# Designing a minibinder against a DUF222 domain-containing protein

The target is a DUF222 domain-containing protein from Nocardiopsis.

Target sequence: MTAELAEGLRNWAEGYTADTAAVNLLIEHDVWLRRPDFVNRCVHQVPVSALVDPVRPIAHIDWEKAVKALNRRTFPASSSETGVLRIAASLAEDHPVKLRDALVGMDATTTAAVLTALTTAAGHRDRITLTLAARSRPDWL

Starting binder: MSFMEEIKEFLEEVKEKVEKIEREDNEKNREEIKRVLDKLERLLVKHILKYDDEDVKELFKGLQIAKMEGFKLEMLDIFEEVAERFYEENN

Here is the predicted structure of the unmutated complex.
Amino acid sequence: MTAELAEGLRNWAEGYTADTAAVNLLIEHDVWLRRPDFVNRCVHQVPVSALVDPVRPIAHIDWEKAVKALNRRTFPASSSETGVLRIAASLAEDHPVKLRDALVGMDATTTAAVLTALTTAAGHRDRITLTLAARSRPDWL
Amino acid sequence: MSFMEEIKEFLEEVKEKVEKIEREDNEKNREEIKRVLDKLERLLVKHILKYDDEDVKELFKGLQIAKMEGFKLEMLDIFEEVAERFYEENN
């Protein structure tokens, strides 16, 4: 995934906590935005002629098309990868997701990215810190 | 709902919300207008690649400026004027 694409998606999401959460989740996960099949189908760059600042790119994700493609099994993907995209689409545009199914088999790093997105979407990113434990368990969660 | 029907809905909503904020300018009424503008921006970005139309581009640019700097009441008048022009020219 290019730095320009990530910049464009964040620029689109600027000012909208839910969109920012969804975009940052996909950027941090770094799976879907590397896939040409996903990017070509679902990610669109705004033409330069429609930009306020031609050196400030804007890109957006067609979440409805992404979810439809998932429902049709267009993308070969693990259940964890599919779950991440469905959660992102749910955050951005209220597409329904079955959380139990989405979380099955999700590793700790990906889970932390999802939880971070939830804190962002709720407007508490600056107040909530998530840390991965190194296999030792704290007394409470 | 078609793109043109959604533009008409925007025109009706923005007139209502502008009248409301002119009577009482508070955080609640400003948030209502922001939601209307957000809805319009999301609508426009879906259609901007399909329409090579200067009014659509002008609205999208204006909404981006409002997002970066915060909206002002005079911006709402401009958005309404451009949206009305686009609607009339395409119906």

All structures and binding changes here are computed predictions, not measurements.

## Helix 3 and the target's loops

Binder K61 hydrogen-bonds to the backbone of target S49 and rests against A50, L51 and V52. Does the K61F variant hold on as well as the starting design, our first template? No, predicted binding is far weaker, with no reliable pose. A likely reason is that phenylalanine's side chain cannot donate that hydrogen bond.

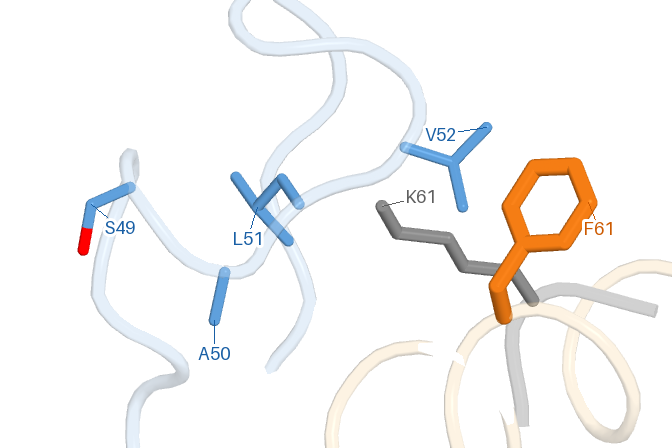
K61F beside target S49, A50, L51 and V52, with the old side chain gray, the new one orange and target residues blue. The close-ups each come from a single predicted structure, whose polar contacts are dashed; the description keeps to bonds found in a majority of the models.

K61Q/Q64S changes the same lysine along with binder Q64, which touches target V52. True or false: this variant binds less well than the template. True, it is predicted to be far worse and finds no definite placement. The shorter side chains may not reach their partners.

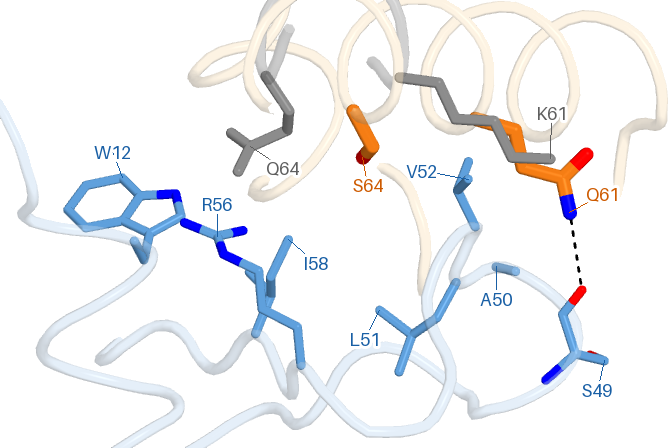
K61Q/Q64S with target S49 through V52.

Binder K67 hydrogen-bonds to the backbone of target W12 and lies against Y16. Does K67I make a weaker binder? Yes, a far weaker one in the prediction, with no dependable pose. Isoleucine offers neither lysine's reach nor its amino group, which probably explains the loss.

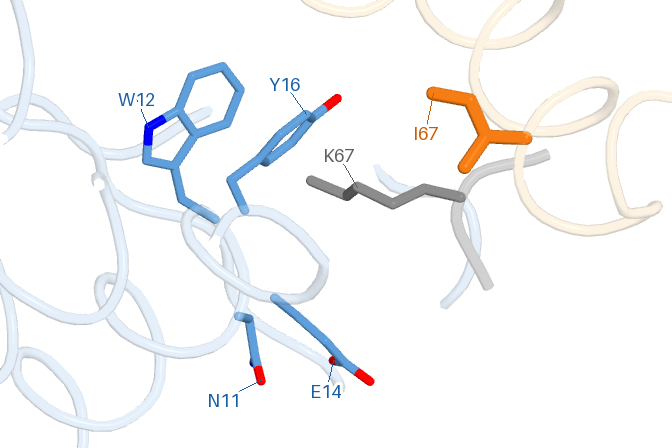
K67I, overlaid on the template's pose, near target W12 and Y16.

## Helices 2 and 3 around target W12

Binder E41 touches target W12, while binder L49 meets target H44 and P47. Is E41V/L49D better, worse or the same? About the same, as modelled, so the template stays. V41 touches target W12 and H60, and D49 has no lasting contact. The pose shifts: binder R42 and V45 lose some packing, while K34 and R35 gain salt bridges to target D19 and D94. Gains may offset losses.

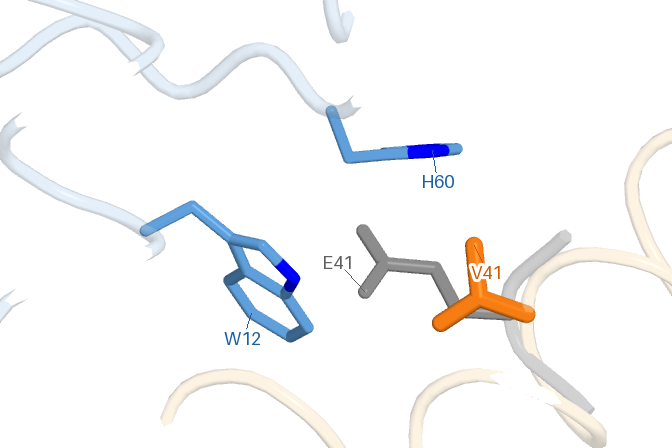
E41V near target W12 and H60, with the old binder overlaid on the new pose.

Q64Y replaces only the binder glutamine that touches target V52. Does this variant hold on as well as before? No, computed binding falls sharply and the placement becomes uncertain. The aromatic ring may be too bulky here.

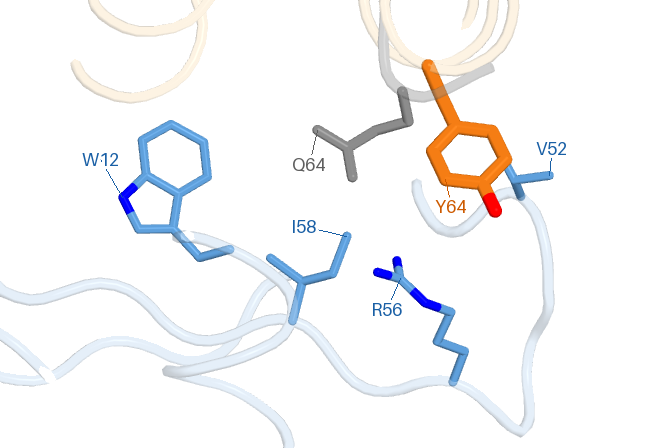
Q64Y, overlaid on the template's pose, near target W12, V52, R56 and I58.

Binder E31 has no lasting contact, and binder D38 lies against target Y16. True or false: E31Q/D38N weakens binding. False; predicted binding improves, and this becomes the template. N38 meets target W12 and hydrogen-bonds to D19, Q31 grazes target T17, and binder R35 gains a salt bridge to target D94. Removing negative charge plausibly suits this acidic surface, though neither substitution can take sole credit.

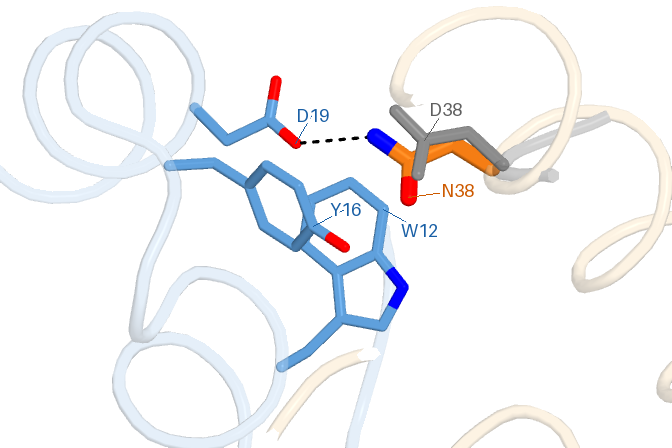
D38N near target W12, Y16 and D19, with the old binder overlaid on the new pose.

## Around target P47 to V52

In this template, binder K61 keeps its contacts with target S49 through V52, while binder Q64 touches target I58. Does K61M/Q64M weaken binding? Yes, greatly, in a prediction that yields no clear pose. Methionine resembles lysine's hydrocarbon stem, so the missing amino group may matter, although Q64M could also contribute.

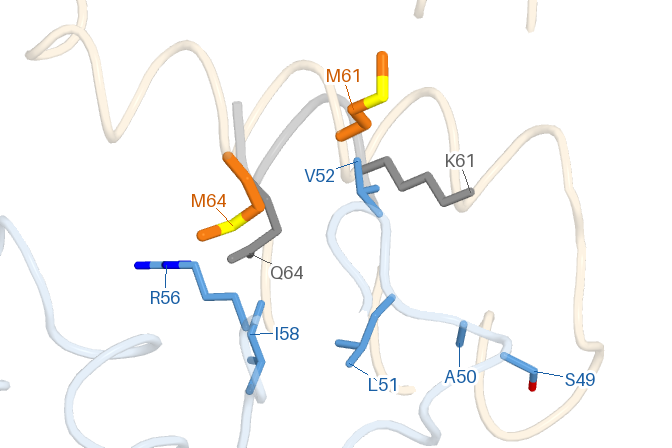
K61M/Q64M with target S49 through V52, R56 and I58.

Binder I48 sits against target P47 and A50, and binder K67 against target Y16. Is I48M/K67S better, worse or the same? Worse, by prediction. M48 keeps both partners, but S67 only brushes Y16, and binder K61 loses target L51. Lost packing may outweigh the new hydrogen bonds from binder Q64 to the backbone of target A50 and V52.

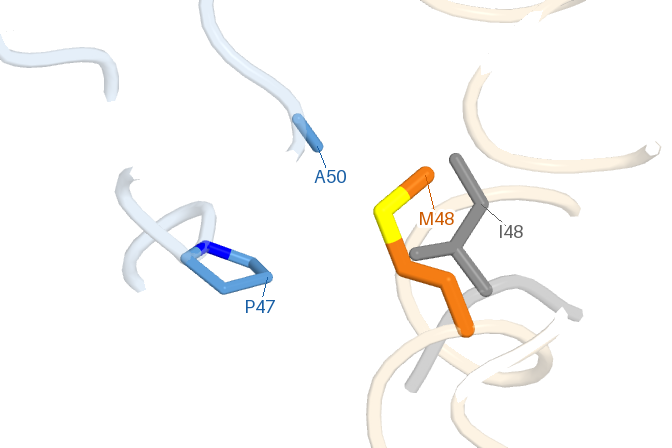
I48M beside target P47 and A50.

Binder D52, in a loop, only grazes target S49. Does the D52I variant hold on as well as the template? No, it is predicted to bind far less well, without a settled pose. So slight a contact does not explain this; perhaps aspartate supports the loop's shape.

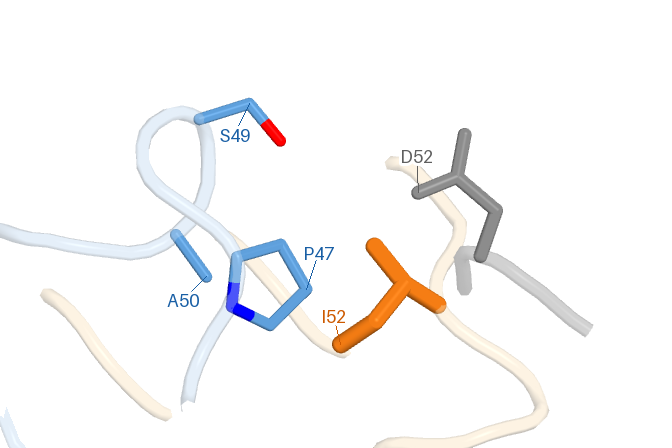
D52I near target P47, S49 and A50.

Binder F60 rests on target V46 and A50, and binder Q64 on target I58. True or false: F60V/Q64N binds less well. True, by a wide computed margin, and no trustworthy pose emerges. Shrinking both side chains may leave gaps in the interface.

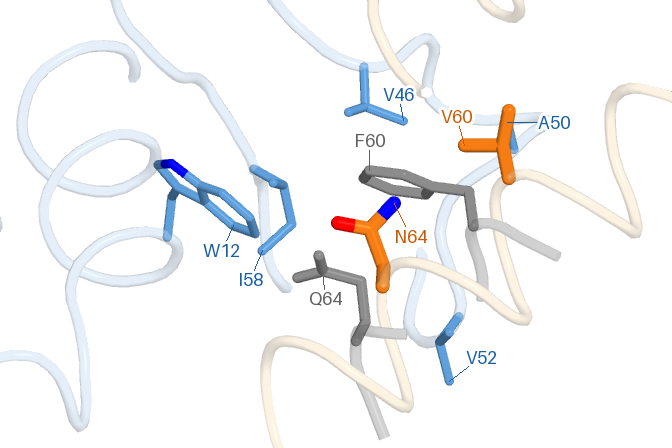
F60V/Q64N near target V46, A50 and I58.

I48K/K61L alters the binder isoleucine against target P47 and A50 and the lysine bonded to target S49. Is this a weaker binder? Yes, far weaker as modelled, with its position unresolved. Adding charge at a nonpolar contact and removing a hydrogen bond donor could each be costly.

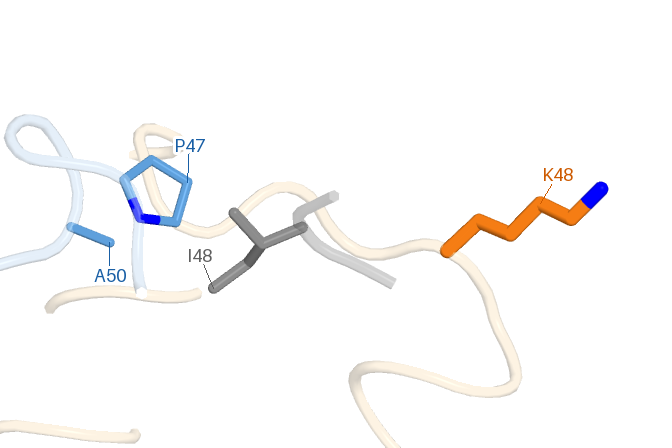
I48K, overlaid on the template's pose, beside target P47 and A50.

## Along helix 2 and neighboring helix 3

Binder K34 touches target Y16, and binder K61 lies along target S49 through V52. Is K34I/K61Y better, worse or the same? Far worse in the prediction, with no convincing pose. This fits a need for lysine at position 61, although the effect of K34I cannot be separated.

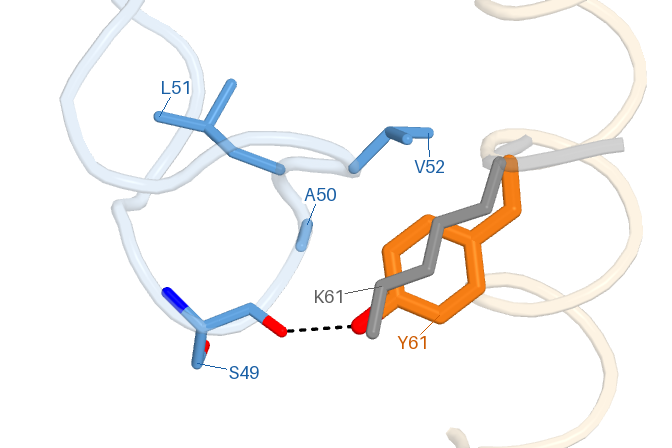
K61Y with target S49, A50, L51 and V52.

K34Q/L49F replaces the binder lysine on target Y16 and the leucine on target H44 and P47. Does it hold on as well as before? No, predicted binding drops. Q34 has no lasting contact and F49 keeps only H44, while binder I48 and K67 lose target A50 and Y16, respectively. Thinner packing is the likely cause.

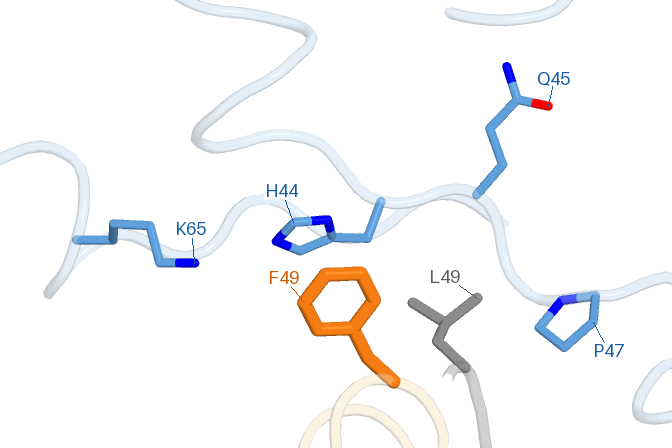
L49F near target H44, Q45, P47 and K65.

Binder R42 lies against target H60 and D62 and forms salt bridges with D62 and E93; binder F60 covers target V46 and A50. True or false: R42Y/F60W binds less well. True, modelled binding is far poorer, with no reliable placement. Tyrosine cannot form those salt bridges, and tryptophan may crowd its site.

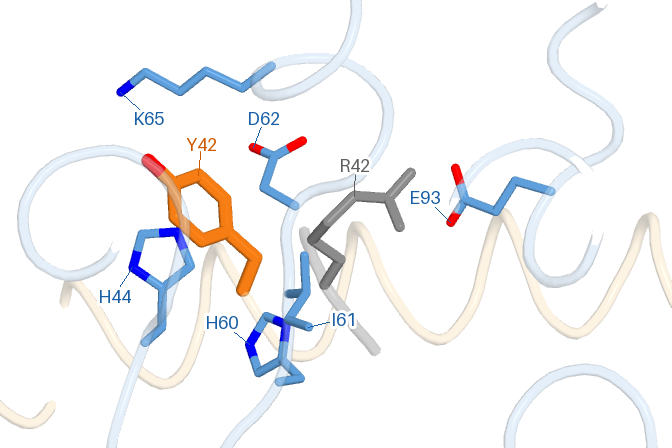
R42Y near target H60, D62 and E93.

Binder Q64 touches target I58, and binder K67 touches target Y16. Does Q64G/K67A weaken binding? Yes, the predicted loss is large and the pose uncertain. Both contacts are probably lost, and glycine may also loosen helix 3.

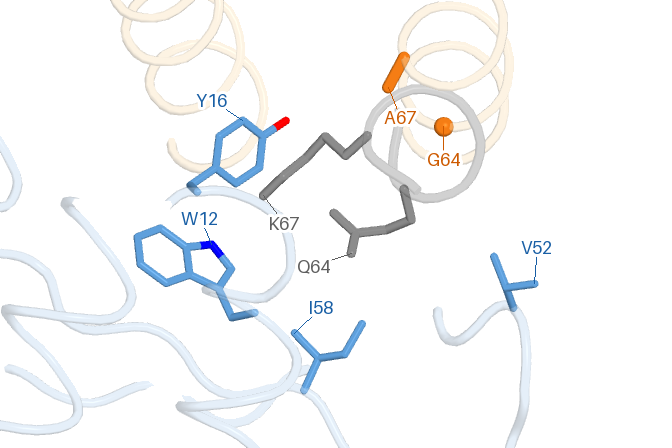
Q64G/K67A, overlaid on the template's pose, near target W12, Y16, V52 and I58.

## Helix 2 toward its N-terminal end

Binder E27 makes no lasting contact with the target. Is E27F better, worse or the same? Far better, as computed, and it becomes the template. F27 settles against target A122 and G123, suggesting that its ring finds additional nonpolar surface. Binder Q31 hydrogen-bonds to target T17, and target Y16 gains packing from binder N38 and a hydrogen bond from the L37 backbone. Binder K34 loses target Y16, and binder K46 loses its salt bridge to target D62.

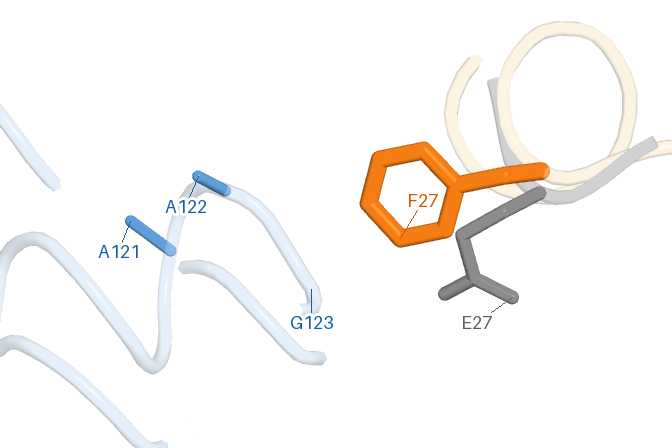
E27F near target A121, A122 and G123, with the old binder overlaid on the new pose.

Binder E9, in helix 1, has no lasting contact, while binder N38 touches target Y16 and hydrogen-bonds to D19. Does E9M/N38D hold on as well as the template? Yes, and it is predicted to do even better, so both substitutions are kept. M9 has no lasting contact either, and D38 sits near the like charge of target D19. Binder K34 gains target Y16 and a salt bridge to D19, and binder R42 gains target H60. Binder F27 loses target G123, and the hydrogen bonds from binder Q31 and L37 disappear. These mixed changes do not clearly explain the improvement.

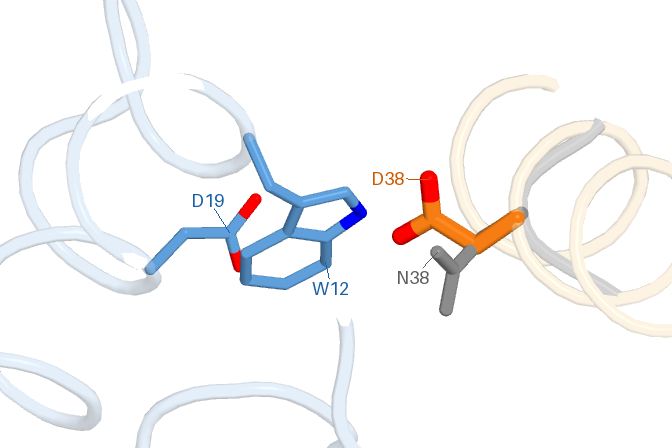
N38D near target W12 and D19, with the old binder overlaid on the new pose.

## The whole interface

This last variant is the best overall, predicted to bind far better than the start. Position 38 is back to aspartate, leaving E9M/E27F/E31Q as the net change.

Final binder: MSFMEEIKMFLEEVKEKVEKIEREDNFKNRQEIKRVLDKLERLLVKHILKYDDEDVKELFKGLQIAKMEGFKLEMLDIFEEVAERFYEENN

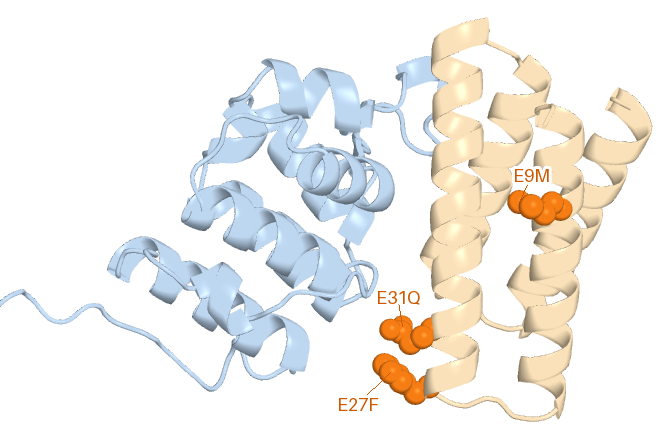
The final complex, with the target pale blue, the binder pale orange and side chains that differ from the start as orange spheres.

On binder helix 3, the predictions favor lysines at 61 and 67, long enough to hydrogen-bond to the backbone of target S49 and W12. Every variant that replaces either lysine, F60 or Q64 fares worse, though many carry a second substitution.

On binder helix 2, they favor aliphatic I48 and L49 around target P47, and positive K34, R35 and R42 facing target D19, D94 and the D62 and E93 pair, respectively. This rests on contacts and paired substitutions, and the loss of L49 is tolerated alongside E41V. The clearest single gain is phenylalanine at binder position 27, although it is not among the final complex's main contacts. Position 38 shows no settled preference between asparagine and aspartate.

The predictions argue against nonpolar replacements for the two helix 3 lysines, tyrosine at 64, shrinking that helix's contact residues, and isoleucine in place of loop residue D52. They favor preserving this core and adding nonpolar contact at its edge.